An alanine with barely any side chain to offer lay at the heart of this site, on a largely nonpolar helix of a putative membrane protein from Actinomadura. The binder was a nanobody, numbered here sequentially along its chain. All structures and binding effects below were computed, and none was measured.

Target sequence: MPLLRTGGLLLAATGAAHFVAPKMFESISKAGFPNDTETWIRRNGATELALGLGMTFARTRKAALVGTGVYTAWLGARVAYHRQNAA

Starting nanobody: QVQLVESGGGSVQAGGSLRLSCAASGSTSDISIMGWFRQAPGKEREGVAALLIKIGLPYYANSVKGRFTVSLDNAKNTVYLQMNSLKPEDTALYYCAALTVRVYEDGSFRITVYWGQGTQVTVSA

Backbone model:
């Protein structure tokens, strides 16, 4: 599917960008990862790279889509938690 | 396989504006992200702005949010950086970069970042 391949490439590129320009991800990452933000930029970059690449291949696409859904839900939960607990 | 040519640099006074251009040629269909970096003398190169080409989603460094705007002209494969409310701290050599992702049938992949030669921006007090 061209849309899933294109979306996968974009997600992989976004993941790689965490390592090329980590400071650009600092503000958005603090929303869900206020402690040890720099480490989480690297972890999340690697996760997005792997998920994005997985979506570009037919044999891994289904697993990568499920993983992306889980990752996105986890990010949302972390952001919601830290918003609720902000003083 | 991607060539990037920056233009539009120059000298302005603080509060002024400049518009940088980065024209991409070659294998441009593989480009996923185009962005701008800058390097001032004695400092490390830092990311300034980036654009996810296929969906038009921009990212900005905190130091330039609200002042700089990145945009794309798809017809010309050209990314622009509109720099407003310039400060002396913005003085730097500005580089265009393109991040490419290519995936091959055998399961391998290649991620490459291409760089332009840079264009000087000087902001005087």
């Amino acid at each position: 599917m061209p849309l899933l391949r294109t979306g996968g490439l974009l997600l992989a590129a976004t993941g790689a960008a965490h390592f090329v320009a980590p400071k650009m991800f600092e503000s958005i990452s603090k929303a869900g990862f206020p402690n040890d933000t720099e480490t989480w930029i690297r972890r999340n970059g690697a996760t997005e790279l792997a998920l994005g690449l997985g979506m570009t291949f037919a044999r891994t696409r289904k697993a990568a889509l499920v993983g992306t859904g889980v990752y996105t839900a986890w990010l949302g939960a972390r952001v919601a938690y830290h918003r609720q607990n902000a003083a | 396989q991607v060539q990037l040519v920056e233009s539009g640099g120059g000298s302005v006074q603080a509060g002024g504006s400049l518009r940088l251009s980065c024209a991409a040629s070659g294998s441009t269909s593989d480009i996923s992200i185009m962005g701008w970096f800058r390097q001032a003398p004695g400092k490390e190169r830092e990311g300034v702005a980036a654009l996810l080409i296929k969906i038009g989603l921009p990212y900005y460094a905190n130091s330039v949010k609200g002042r700089f705007t990145v945009s794309l002209d798809n017809a010309k494969n050209t990314v622009y950086l509109q720099m407003n409310s310039l400060k002396p701290e913005d003085t730097a050599l500005y580089y265009c970069a393109a991040l490419t992702v290519r995936v091959y049938e055998d399961g391998s992949f290649r991620i490459t970042v291409y760089w332009g030669q840079g264009t000087q921006v000087t902001v005087s007090a």

That alanine was the target's A13, and the nanobody's I33, L99 and V101 converged on it. Each design changed one nanobody residue in the best design so far.

## Design 1: L99Q

L99, in CDR3, rested on the target's A13 and A16. The L99Q variant's predicted interaction was far weaker than the starting design's, with no reliable pose. Alanines offer no side-chain hydrogen bonds, so glutamine's amide probably lacked a partner.

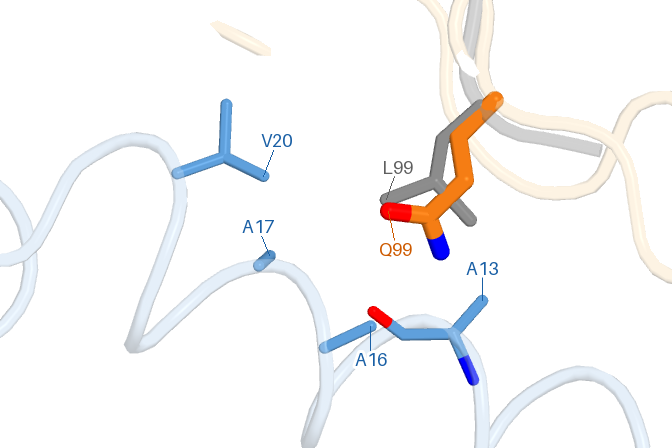
L99Q laid onto the earlier pose near target A13, A16, A17 and V20, with the old side chain gray, the new one orange and target residues blue. These views use one predicted model apiece and draw its polar contacts as dashes; the text counts only contacts that most of the models share.

## Design 2: S32N

S32, in CDR1, only grazed the target's L9, L10 and A13. S32N was predicted to benefit binding and was carried forward. Asparagine settled against L9 and A13, suggesting that its extra length closed a gap.

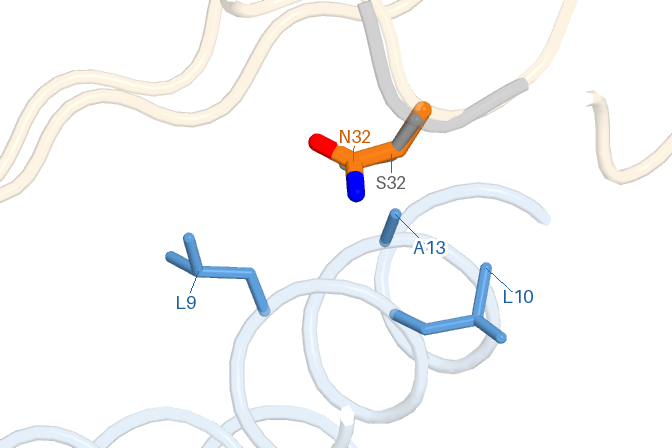
S32N beside target L9, L10 and A13.

## Design 3: G107D

G107, in CDR3, made marginal contact with the target's F57. Carrying G107D, the nanobody was predicted to be a stronger binder, and this became the best design so far. Aspartate lay against F57, which may have helped, though that contact did not establish any need for a charge.

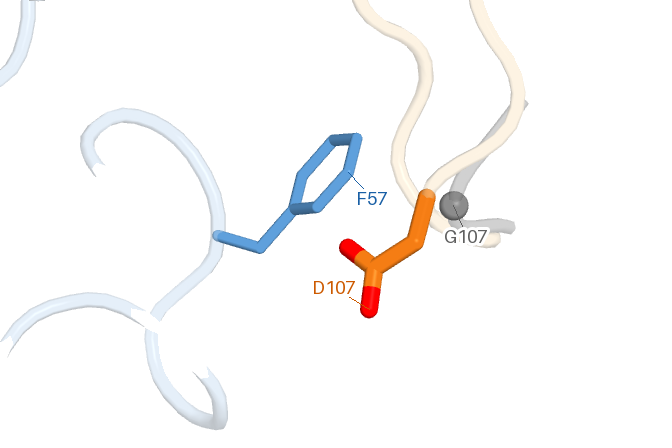
G107D beside target F57.

## Design 4: I111K

I111, in CDR3, bridged the target's A16 and L49. The sequence containing I111K was predicted to bind far more loosely and had no dependable pose. Burying a charge between nonpolar residues was the likely cost.

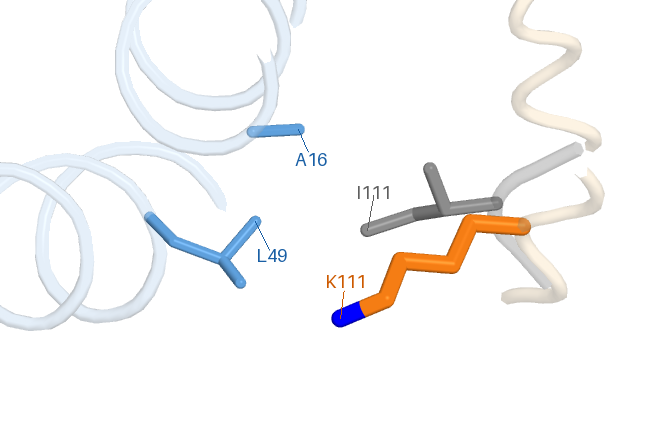
I111K near target A16 and L49.

## Design 5: F109L

F109, in CDR3, lay against the target's L53. With F109L, the modelled interaction lost much of its strength, and placement became uncertain. Leucine is also hydrophobic, so the ring's size or flat shape probably mattered.

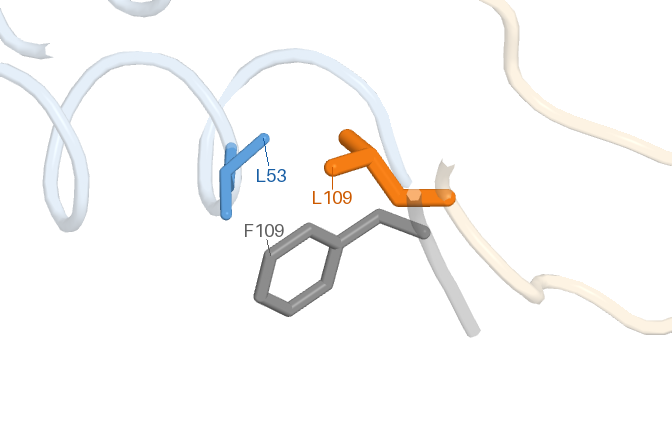
F109L near target L53.

## Design 6: I111R

The nanobody's I111, still touching the target's A16 and L49, next became arginine. I111R was predicted to be highly detrimental and gave no convincing pose. As with lysine, a long, charged side chain seemed ill suited to this oily patch.

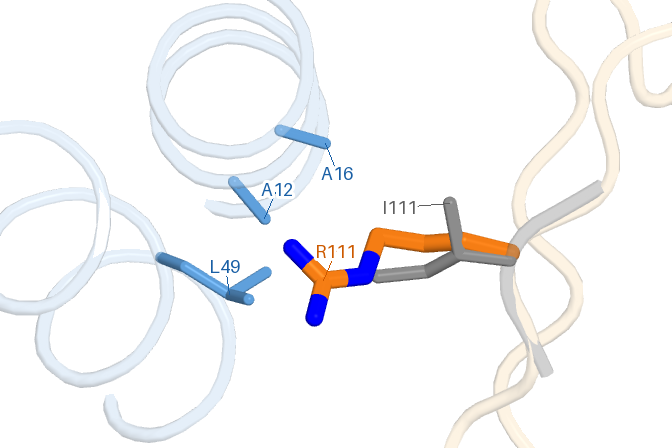
I111R laid onto the earlier pose near target A12, A16 and L49.

## Design 7: R102V

R102, in CDR3, had no consistent contact with the target. Carrying R102V, the nanobody was expected to bind about as well as the best design so far, which kept its arginine. Valine found no steady contact either, so the position probably contributed little directly.

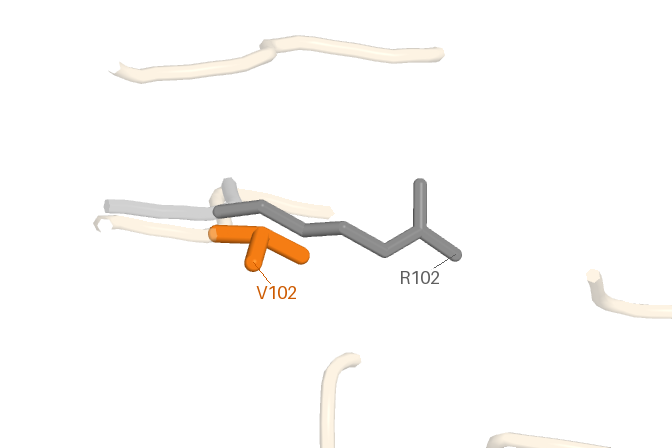
R102V, with no target residue close enough to be drawn.

## Design 8: V101A

V101, in CDR3, nestled against the target's L9 and A13. The V101A sequence bound much more loosely in the prediction. Alanine kept L9 but no longer reached A13, and the nanobody's I111 lost the target's L49. Trimming valine apparently spoiled a close fit that also supported nearby packing.

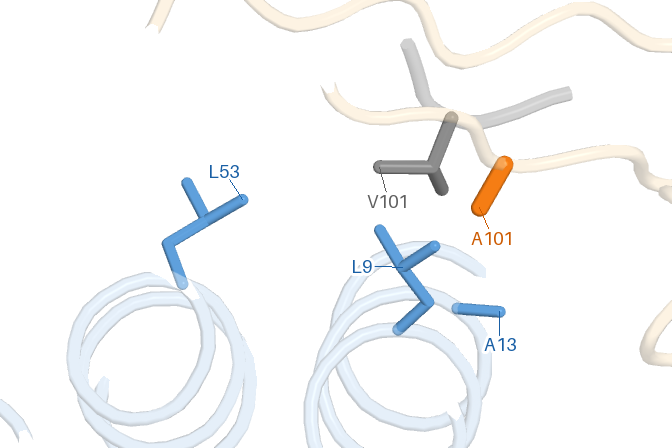
V101A near target L9, A13 and L53.

## Design 9: V103Y

V103, in CDR3, sat against the target's T56 and F57. The V103Y variant's computed interaction was far weaker, with no trustworthy pose. The space probably could not hold an aromatic ring.

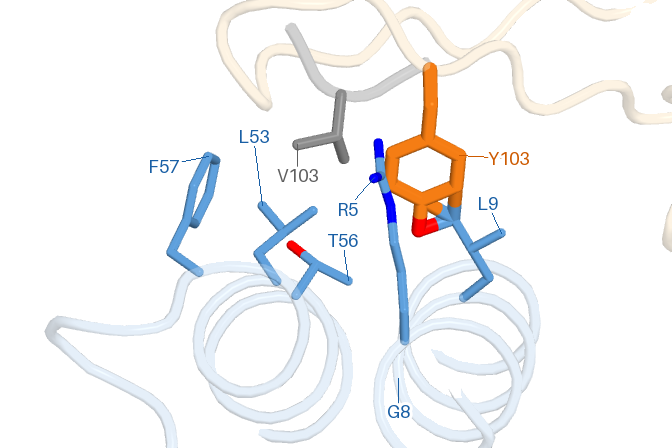
V103Y among target R5, L9, L53, T56 and F57.

## Design 10: F109E

F109E put an acid in place of the nanobody ring that covered the target's L53. It was predicted to harm binding severely, and no clear pose emerged. Glutamate presumably gave up the ring's packing while bringing charge to a nonpolar surface.

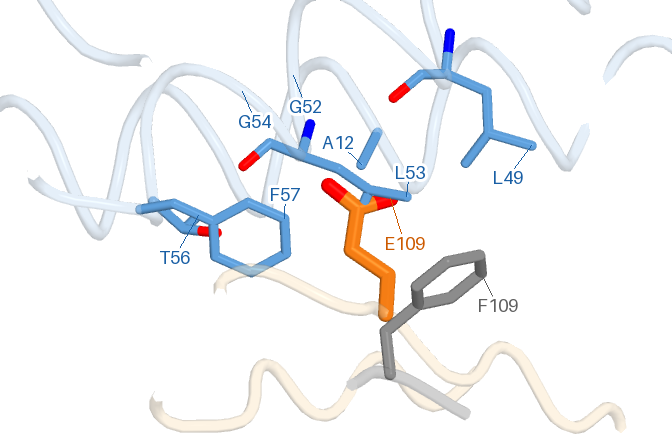
F109E laid onto the earlier pose near target L49, L53, T56 and F57.

## Design 11: F109G

F109G removed the side chain over the target's L53 altogether. The nanobody was predicted to be a much weaker binder, without a settled pose. Loss of the ring, common to leucine, glutamate and glycine, was the simplest explanation, though glycine may also have loosened the loop.

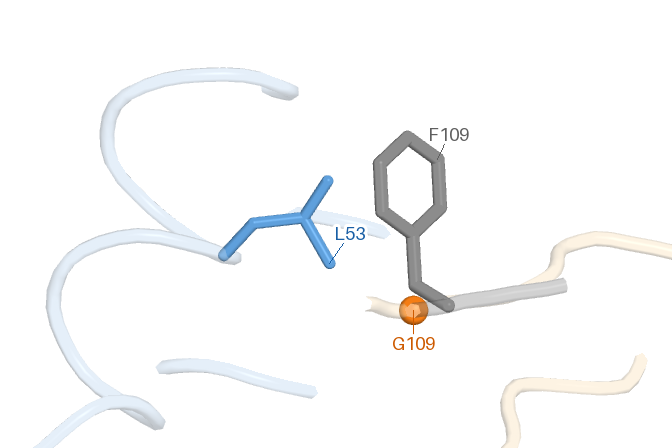
F109G laid onto the earlier pose near target L53.

## Design 12: V101F

V101F enlarged the nanobody residue that touched the target's L9 and A13. This sequence was modelled as binding far more loosely and could not be placed reliably. With alanine apparently too small and phenylalanine too large, the position seemed to need something near valine's size.

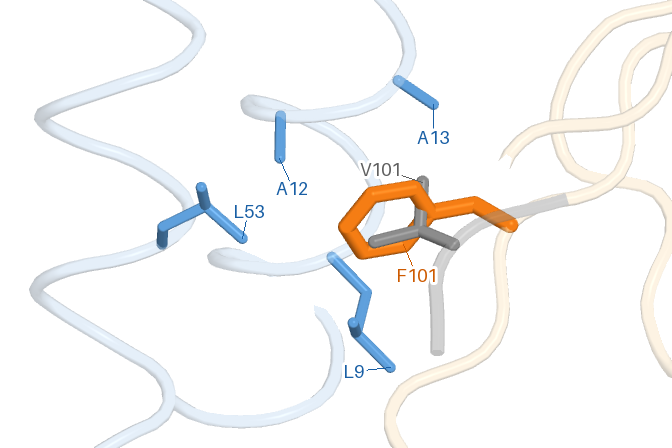
V101F near target L9, A12, A13 and L53.

## Design 13: I33M

I33, in CDR1, leaned on the target's A13. The I33M variant's predicted interaction gained strength, making it the best design so far.

Methionine touched A17 instead, a helical turn farther along. Elsewhere, the nanobody's E46 formed a salt bridge with the target's K23, its A61 met K23, and its Y59 met F25, while its N62 lost a hydrogen bond to S27. The flexible, unbranched side chain may have let the nanobody settle differently, so the gain need not have come from A17 alone.

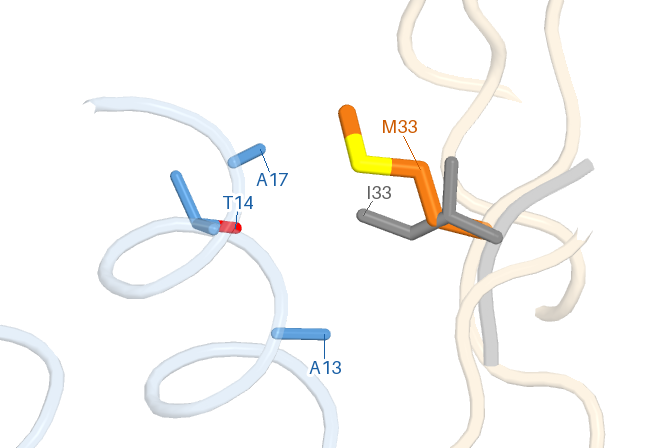
I33M beside target A13, T14 and A17.

## Design 14: D107G

By now the nanobody's D107 both touched the target's F57 and formed a salt bridge with R59. Reverting it with D107G was predicted to be roughly neutral, and aspartate stayed. Glycine lost the bridge and only brushed F57, and the nanobody's A61 left the target's K23. Aspartate's earlier benefit may have depended on the surrounding sequence, but the contacts did not explain why.

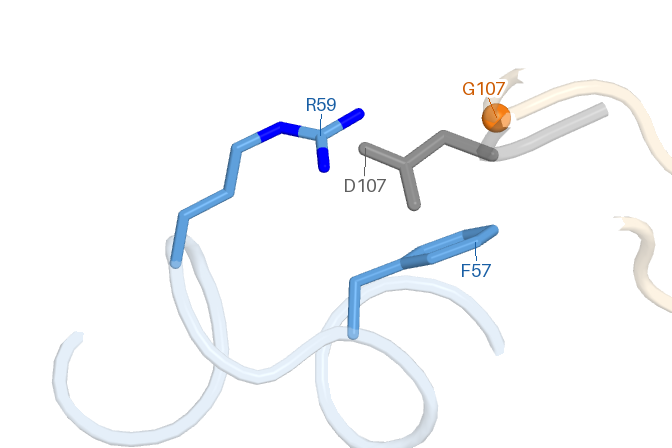
D107G near target F57 and R59.

## Design 15: V103W

The nanobody's V103 now touched the target's L9 as well as T56 and F57. Carrying V103W, it was expected to be a far weaker binder, and no credible pose was found. Like tyrosine, tryptophan probably overfilled the space.

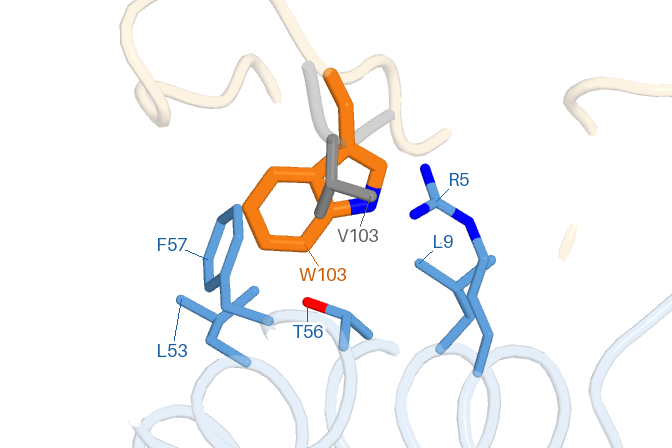
V103W among target R5, L9, L53, T56 and F57.

## Design 16: D107A

D107A removed the nanobody carboxylate paired with the target's R59, at the position that also touched F57. Predicted binding was about as tight as before, and the mutation was not kept. Alanine held the F57 contact without the salt bridge, again suggesting that the charge pair added little.

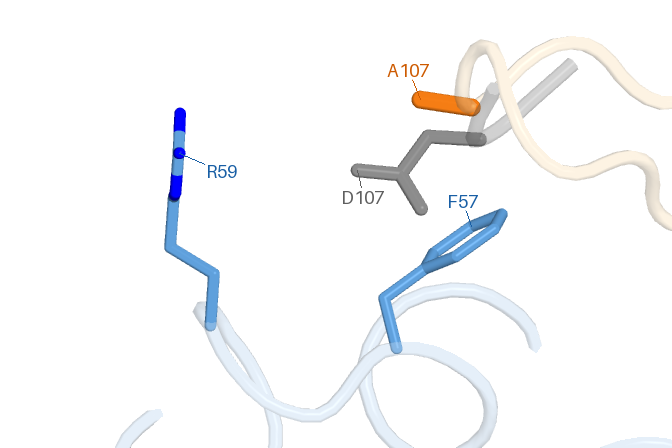
D107A near target F57 and R59.

## Design 17: I55T

I55, in CDR2, by now only skimmed the target's L10. The I55T variant roughly matched the computed strength of the best design so far and was not adopted. Threonine's contact was equally faint, and the nanobody's L52 slipped off L10 at no evident cost, so this edge seemed forgiving.

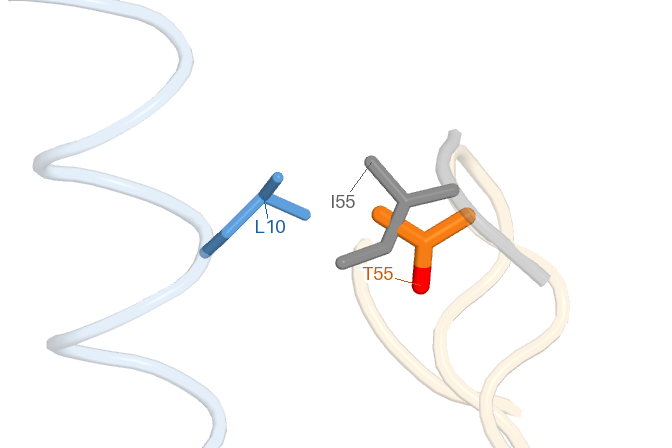
I55T near target L10.

## What the predictions favored

The best design overall was design 13, which combined S32N, G107D and I33M. It had a confidently modelled interface and was predicted to bind far better than the start.

Final nanobody: QVQLVESGGGSVQAGGSLRLSCAASGSTSDINMMGWFRQAPGKEREGVAALLIKIGLPYYANSVKGRFTVSLDNAKNTVYLQMNSLKPEDTALYYCAALTVRVYEDDSFRITVYWGQGTQVTVSA

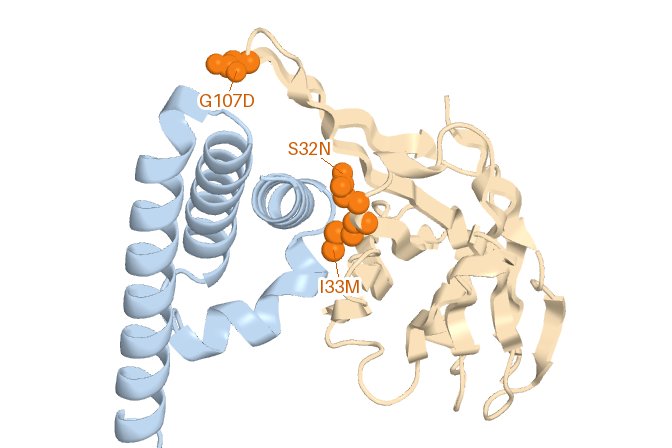
The final complex, with the target pale blue, the nanobody pale orange and side chains that differ from the start as orange spheres.

The predictions favored a closely fitted, nonpolar CDR3. They called for leucine at 99 over the target's A13, A16 and A17, valine at 101 against L9, A12 and A13, and isoleucine at 111 between A16 and L49. They also preferred a compact valine at 103 beside T56 and F57, and phenylalanine's ring at 109 on L53.

In CDR1, they favored asparagine at 32 and methionine at 33 along the alanine-rich helix. The nanobody's F37 on the target's V20 and A21, Y59 on M24, F25 and I28, and E46 paired with K23 extended the modelled interface, but were never mutated. Positions 55, 102 and, in the final background, 107 tolerated the changes tried.

The changes to avoid, by these predictions, were a polar side chain at 99, positive charge at 111, aromatic bulk at 101 or 103, shrinking 101, and giving up the ring at 109.